Q: A glutamate lies beside an aspartate on a helix, amid methionines and aromatic rings, in the anti-sigma regulatory factor (a serine/threonine protein kinase) of Methanothrix. What suits a nanobody to that site?

The target is: MRGSFEMAAESRTESLAGIREFILSSTEGSALDRRERFRLMMAVDEAATNIIMYSGSVGIKIECRIYRDRAVVLLRDRGVAFNPLEAPAPEVDRPLEEREVGGLGIFFVRNLTDGAEYRREGDENLLTLTVRHRGGGA

The starting nanobody is: QLQLVESGGGLVQAGGSLRLSCTASGSTYSMGWFRQGPGKEREFVAYIRGLDGFTYYADSVKGRFTISRDNAKNTLYLQMNSLKSEDTAVYYCAASDRGSPFLSVWGKGTRVTVSS

Backbone model:
């Protein structure tokens, strides 16, 4: 781990700009290119929005860990258990093709991050998001 | 059931402009544009969030493309300026409703071809 940055924010819409700036500044010296930093920022912004809208938490703790080939963001809240990685069940009367495309959770993991993990630890939600640099390095 | 219909695609010379539209059959919350070029995976283009209207752009289109919406018409727009051959793709509209943070509904797409 090359560095670690932390912030705490109120679980309110007004906090989102500060969270976005935190991710950008935390990753500025990292191996991530602009597209990778954008994907991480977008994923974190969506995760924080979900916490604000659905968890009932009063605060969000955010840690950004910088590694040689990746950045890892941890979001913690003390709200109700809510796993943003689970897609809603598709309607049973829909064609199979539409059901396979319906869940943004899978699209979110596949298109914005290289890894996403959710855990409930006691009264905390922990969401872990990973974006890797796709250079030639190991 | 929410449905999205894209329009406005076509053939355009490099340096030209197009405006895509996406009309929703009902109320939407967050909306976005994605695209899939020949032999490539679907990629993010632009997004507008329902909560606060914040917009995101892929780096490859920032400064050239503008996302906007008209809530009275349930319509999302993508203004594409200074088009390049690498912008050739099928463009898809995606949306969520108020009760979900997910972009769970997709249109069928509209094709944009940029000739050099």
């Amino acid at each position: 781990m090359r560095g670690s940055f932390e912030m705490a924010a109120e679980s309110r819409t007004e906090s989102l700009a500060g969270i976005r700036e935190f991710i950008l500044s935390s990753t500025e010296g990292s191996a991530l290119d602009r597209r990778e930093r954008f994907r991480l920022m977008m994923a974190v912004d969506e995760a924080a929005t979900n916490i604000i809208m659905y968890s009932g938490s009063v605060g969000i703790k955010i840690e950004c860990r910088i590694y040689r080939d990746r950045a890892v963001v941890l979001l913690r809240d003390r709200g109700v258990a809510f796993n943003p990685l689970e897609a809603p069940a598709p309607e049973v009367d829909r064609p199979l093709e539409e059901r396979e495309v319906g869940g943004l959770g899978i699209f979110f993991v596949r298109n914005l991050t290289d890894g996403a993990e959710y855990r409930r630890e006691g009264d905390e939600n922990l969401l872990t998001l990973t974006v890797r640099h796709r250079g030639g390095g190991a | 059931q929410l449905q999205l219909v894209e329009s406005g695609g076509g053939l355009v010379q490099a340096g030209g402009s197009l405006r895509l539209s996406c009309t929703a059959s009902g109320s939407t919350y967050s909306m976005g544009w994605f695209r899939q070029g020949p032999g490539k995976e679907r990629e993010f283009v632009a997004y507008i969030r329902g909560l606060d209207g914040f917009t995101y752009y892929a780096d490859s289109v920032k400064g050239r493309f503008t996302i906007s919406r008209d809530n009275a018409k349930n319509t999302l727009y993508l203004q594409m300026n200074s088009l390049k051959s690498e912008d050739t793709a099928v463009y898809y509209c995606a949306a969520s409703d108020r009760g979900s943070p997910f972009l769970s509904v997709w249109g069928k797409g509209t094709r944009v071809t940029v000739s050099s």

A: All structures and changes in binding here are computed, and none is confirmed by measurement. Numbering runs sequentially along each chain, without an antibody scheme, and every mutation is in the binder.

Q: Trial 1 changes Ser30 to Asn in CDR1 and Phe102 to Tyr in CDR3. What happens?

A: Predicted binding is about the same, so the start remains the current lead. Neither design has a dependable placement on the target from which to read contacts.

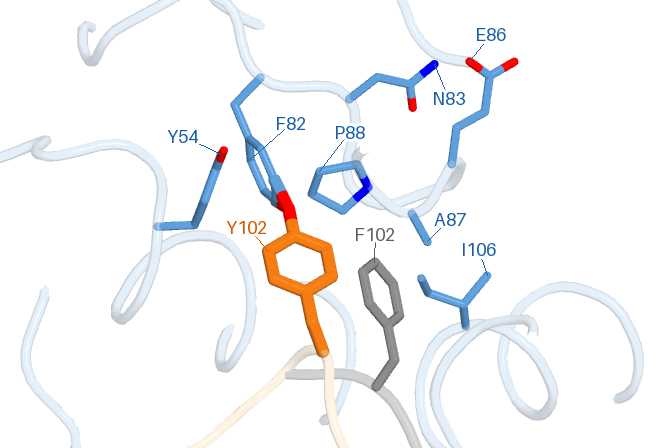
Phe102 to Tyr, with the old side chain gray, the new one orange, and target residues including Phe82 and Pro88 blue. In every panel, a dashed line is a polar contact in that particular model; the text goes by what most predictions agree on, which may be fewer bonds.

Q: Trial 2 combines Tyr29 to Gly, Ser100 to Asn and Phe102 to Tyr. And then?

A: It is a comparable predicted binder, again uncertainly placed, and nothing carries forward.

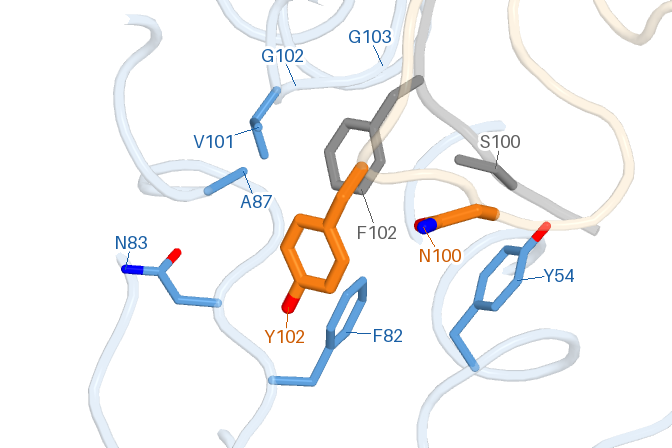
Phe102 to Tyr and Ser100 to Asn near target Tyr54 and Phe82, with the old binder overlaid on the new pose.

Q: What about Leu51 to Asn and Phe54 to Asp, in CDR2, for trial 3?

A: That is a poorer predicted binder. Two hydrophobic side chains turn polar, but no reliable contacts explain the result.

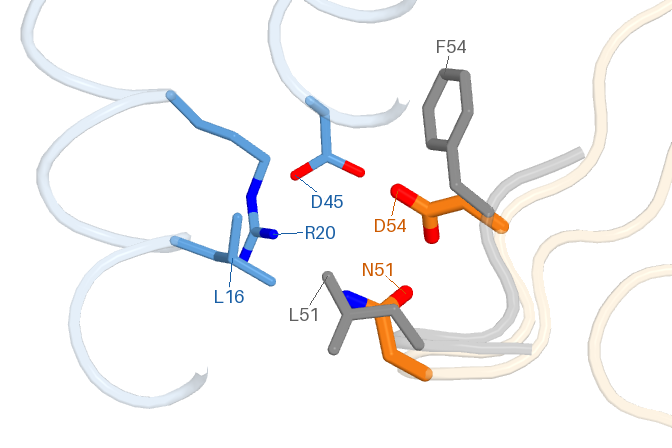
Leu51 to Asn and Phe54 to Asp near target Leu16, Arg20 and Asp45, with the old binder overlaid on the new pose.

Q: How does trial 4 fare, with Ser30 to Asn, Phe102 to Tyr and Ser104 to Lys?

A: It is a better predicted binder and becomes the current lead. A defined pose emerges: Tyr102 rests against target Phe82, Glu86 and Pro88 and hydrogen-bonds to the Asn83 backbone. Lys104 bonds to the backbone of target Gly102 and lies along Gly103 and Leu104, while Asn30 only grazes that leucine. Lys104 alone separates this design from trial 1, so its long reach seems decisive, at least alongside the other two mutations.

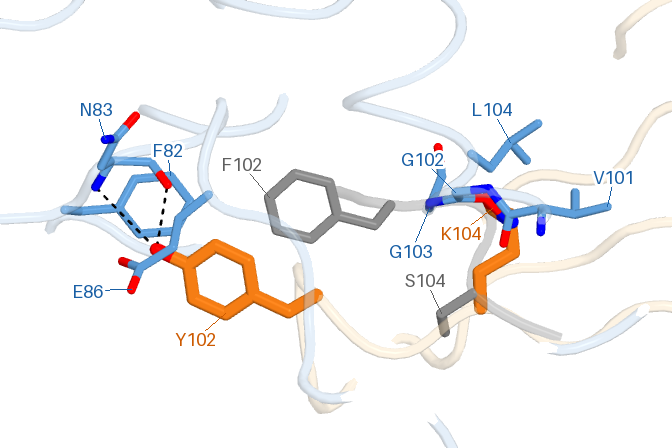
Phe102 to Tyr and Ser104 to Lys near target Phe82 and Gly102, with the old binder overlaid on the new pose.

Q: And trial 5, Tyr56 to Pro with Gly99 to Ala?

A: A poorer predicted binder results, with no clear pose. Tyr56, at the end of CDR2, covers target Phe38 and Met42 and hydrogen-bonds to Asp45, a bond proline cannot supply. Gly99 merely brushes target Tyr54, though its flexibility may matter.

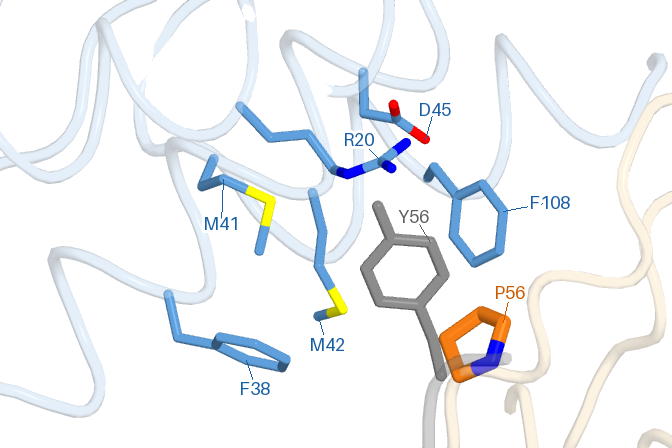
Tyr56 to Pro beside target Phe38, Met42 and Asp45.

Q: Trial 6 takes Tyr102 to Ser and Lys104 to Gly. What follows?

A: The variant is a poorer predicted binder and cannot be placed reliably. These small residues probably fall short of the target loops around Phe82 and Gly102, which the ring and the lysine reach.

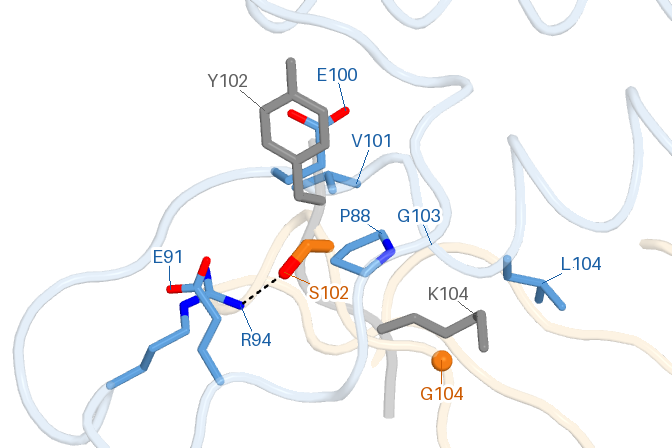
Tyr102 to Ser and Lys104 to Gly near target Pro88, Gly103 and Leu104.

Q: What of trial 7: Tyr29 to Asn, Tyr47 to Phe and Tyr56 to Asn?

A: It is a far poorer predicted binder, without a settled pose. In the current lead, Tyr29 meets target Met53, while Tyr47, at the start of CDR2, and Tyr56 hydrogen-bond to target Glu46 and Asp45 respectively. Disturbing any of these could contribute.

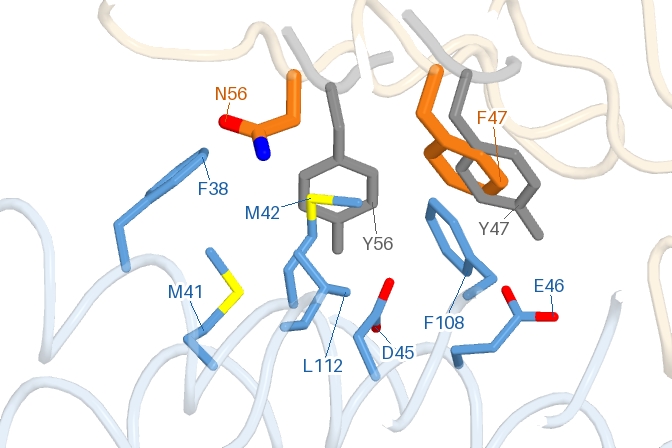
Tyr47 to Phe and Tyr56 to Asn beside target Met42, Asp45 and Glu46.

Q: Trial 8 brings Arg49 to Lys, Tyr56 to His and Tyr102 to Trp. With what result?

A: They make a poorer predicted binder of uncertain placement. Charge and aromatic character survive, but the new shapes may not reproduce the bonds from Arg49 and Tyr56 to target Asp45, or the fit of Tyr102 against target Phe82.

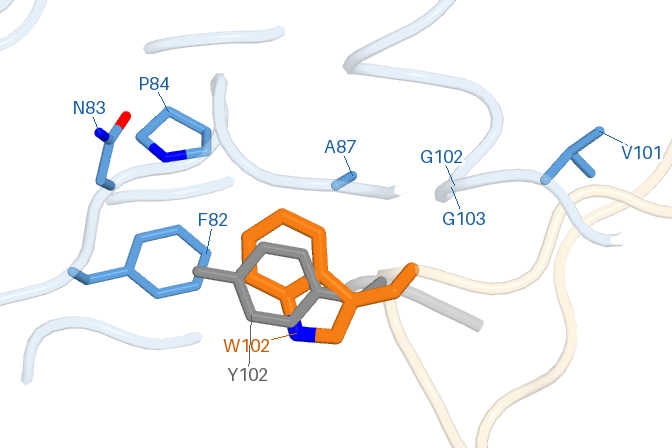
Tyr102 to Trp near target Phe82, Asn83 and Pro84.

Q: And Arg49 to Ile with Ser100 to Asn, in trial 9?

A: This is a far better predicted binder, and both mutations enter the current lead. Arg49, in CDR2, forms a salt bridge with target Asp45 but sits near the target's positive Arg20. Ile49 packs against Asp45 instead, plausibly relieving that repulsion. Ser100 skims target Tyr54, whereas Asn100 has no lasting contact.

Elsewhere, binder Tyr29 gains a hydrogen bond to target Asn50 and packing against Tyr54, and binder Leu51 reaches target Leu16, although some packing on target Leu104 and Phe108 goes. Neither mutation is tested alone.

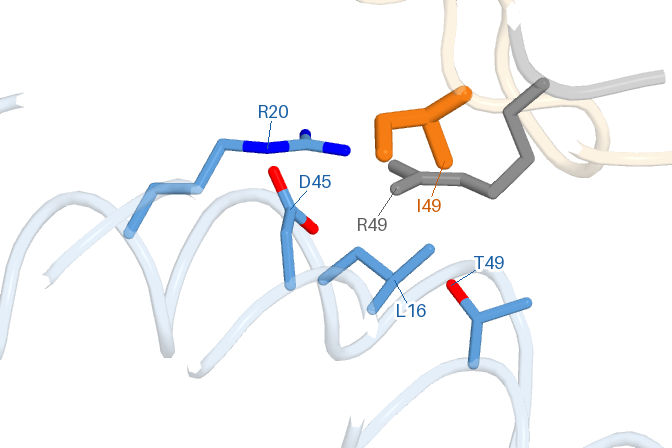
Arg49 to Ile among target Leu16, Arg20, Asp45 and Thr49.

Q: Trial 10 has Tyr47 to Arg, Asp97 to Ser and Leu103 to Lys. How does it compare?

A: It is a far poorer predicted binder. Arg47 makes a salt bridge with target Glu46, but the pose shifts, and binder Ser96 and Lys104 lose their bonds to that glutamate. The Asp97 backbone bond to target Tyr54 and the Leu103 packing on target Glu100 also go. A new charge pair apparently cannot repay the disrupted network.

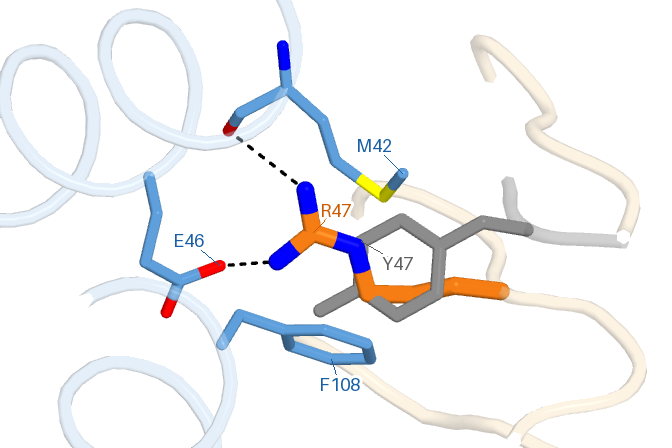
Tyr47 to Arg beside target Met42, Glu46 and Phe108.

Q: What do Asp52 to Pro, Leu103 to Tyr and Val105 to Ile give in trial 11?

A: A much poorer predicted binder, with no trustworthy pose. Proline removes the salt bridge from Asp52 to target Arg20 and may distort CDR2. Added bulk could also hurt near target Glu100, which Leu103 leans on and Val105 grazes.

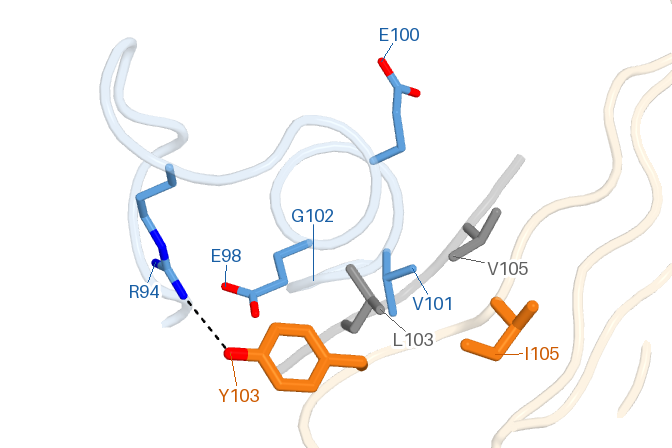
Leu103 to Tyr and Val105 to Ile near target Arg94 and Glu100.

Q: And trial 12, Phe54 to Gln with Leu103 to Trp?

A: That pair yields a far poorer predicted binder whose placement is unclear. Glutamine lacks the ring that Phe54 lays against target Arg20, and tryptophan may crowd target Glu100.

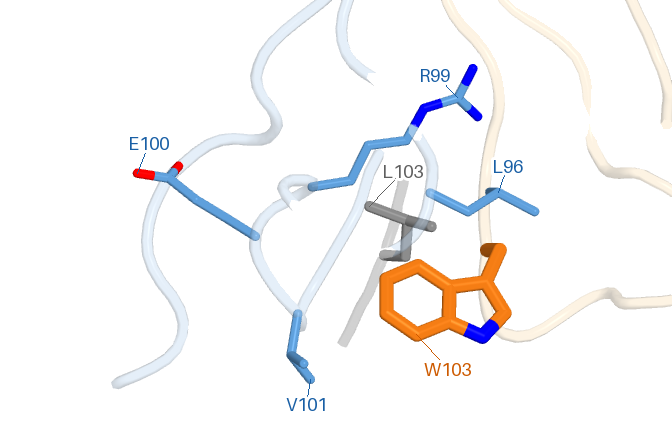
Leu103 to Trp near target Arg99, Glu100 and Val101.

Q: Trial 13 changes Tyr47 to His and Tyr56 to Phe. What is the effect?

A: The design is a far poorer predicted binder and loses its defined pose. Both tyrosines touch target Met42 while bonding to the acidic pair, Glu46 and Asp45. Since rings remain, the missing hydroxyls are a plausible cause.

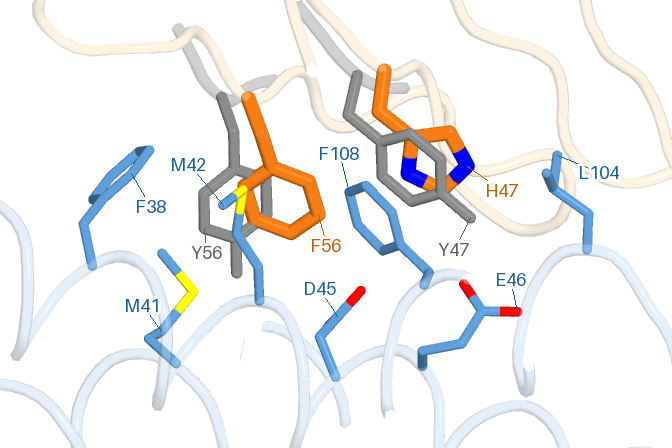
Tyr47 to His and Tyr56 to Phe beside target Met42, Asp45 and Glu46.

Q: How about Asn30 to His and Tyr102 to Thr, in trial 14?

A: It is a much poorer predicted binder, not reliably placed. In the current lead, Asn30 hydrogen-bonds to target Glu46, and Tyr102 spans the target loop from Phe82 to Pro88. Histidine may miss the bond's geometry, and threonine offers much less surface.

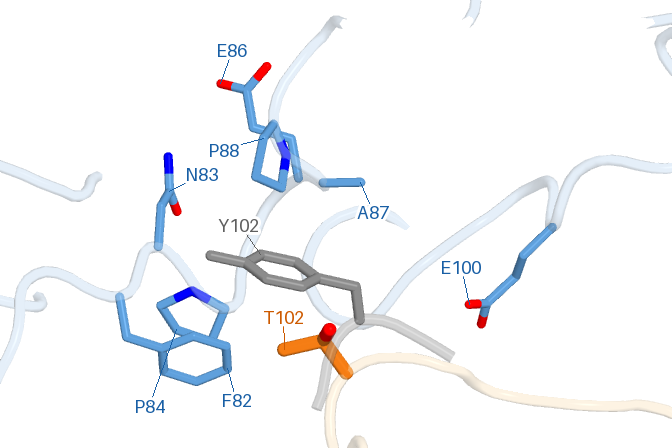
Tyr102 to Thr near target Phe82, Glu86 and Pro88, with the variant overlaid on the earlier pose.

Q: Trial 15 pairs Tyr56 to Ile with Leu103 to Arg. Where does that land?

A: As a far poorer predicted binder, with an unresolved pose. Tyr56 covers target Met41 and Met42 and bonds to Asp45, which isoleucine cannot do. Arginine might in principle pair with target Glu100, but nothing here supports that.

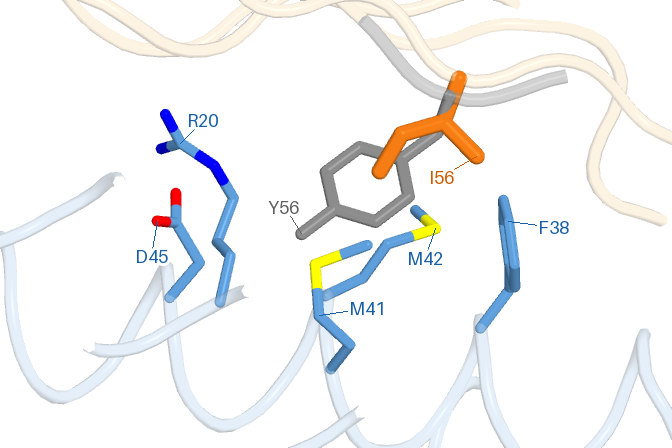
Tyr56 to Ile beside target Met41, Met42 and Asp45.

Q: And trial 16, Gly50 to Ser with Leu103 to Ala?

A: It is a better predicted binder and takes over as the current lead. Position 50 has no stable contact before or after, and Ala103 gives up the packing on target Glu100. Binder Tyr47 and Tyr102 gain packing on target Phe107 and Asn83 respectively, while the Asp97 backbone bond to target Tyr54 disappears. The loops may settle differently, but direct contacts do not explain the gain.

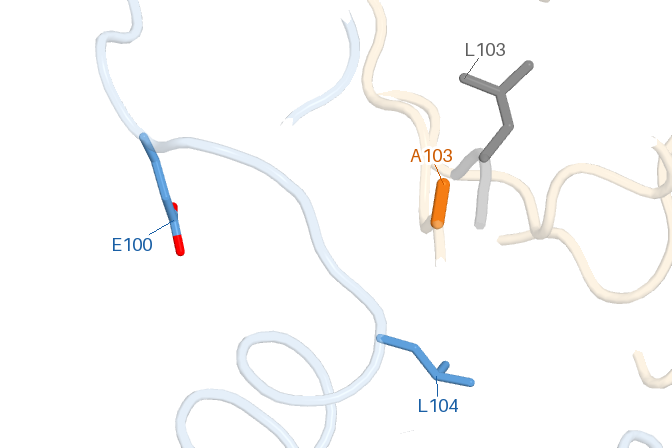
Leu103 to Ala near target Glu100 and Leu104.

Q: What comes of Tyr47 to Phe and Arg98 to Glu in trial 17?

A: A far poorer predicted binder, lacking a firm pose. Phenylalanine cannot keep the Tyr47 bond to target Glu46. Arg98 bonds to target Tyr54 through its own backbone, which glutamate retains, though a negative charge may suit this acidic site badly.

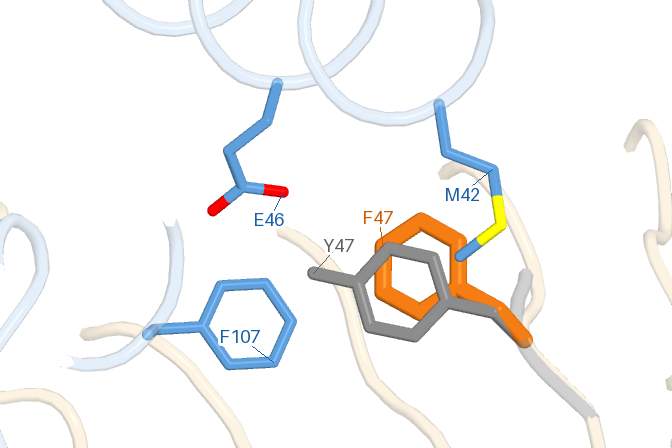
Tyr47 to Phe beside target Met42, Glu46 and Phe107, with the variant overlaid on the earlier pose.

Q: Which design is best overall?

A: The one from trial 16, a far better predicted binder than the start, with a confidently modelled interface. It carries Ser30 to Asn, Arg49 to Ile, Gly50 to Ser, Ser100 to Asn, Phe102 to Tyr, Leu103 to Ala and Ser104 to Lys.

Its sequence is: QLQLVESGGGLVQAGGSLRLSCTASGSTYNMGWFRQGPGKEREFVAYIISLDGFTYYADSVKGRFTISRDNAKNTLYLQMNSLKSEDTAVYYCAASDRGNPYAKVWGKGTRVTVSS

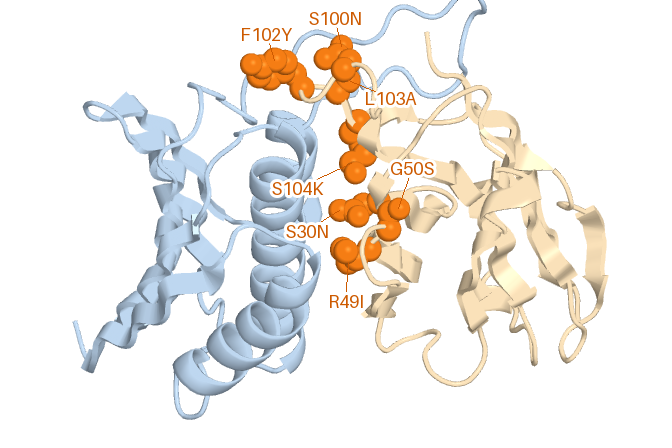
The whole final complex, with the target pale blue, the binder pale orange, and side chains that differ from the start as orange spheres.

Q: So what does this target want from a binder?

A: The predictions favor hydrogen-bond donors around its acidic pair: binder Asn30, Tyr47, Ser96 and the positive Lys104 for target Glu46, and binder Tyr56 for target Asp45. Around these they favor hydrophobic packing, with Tyr102 on the target's Phe82 loop, Tyr29 on its Met53 and Tyr54, and Leu51 on its Leu16. Near target Arg20, the binder does best with an uncharged Ile49, an acidic Asp52 and an aromatic Phe54.

They disfavor replacing the binder's tyrosines at 47, 56 and 102, putting proline at 52 or 56, and placing aromatic or long basic residues at 103. Because the mutations come in groups, these single-position preferences remain inferences.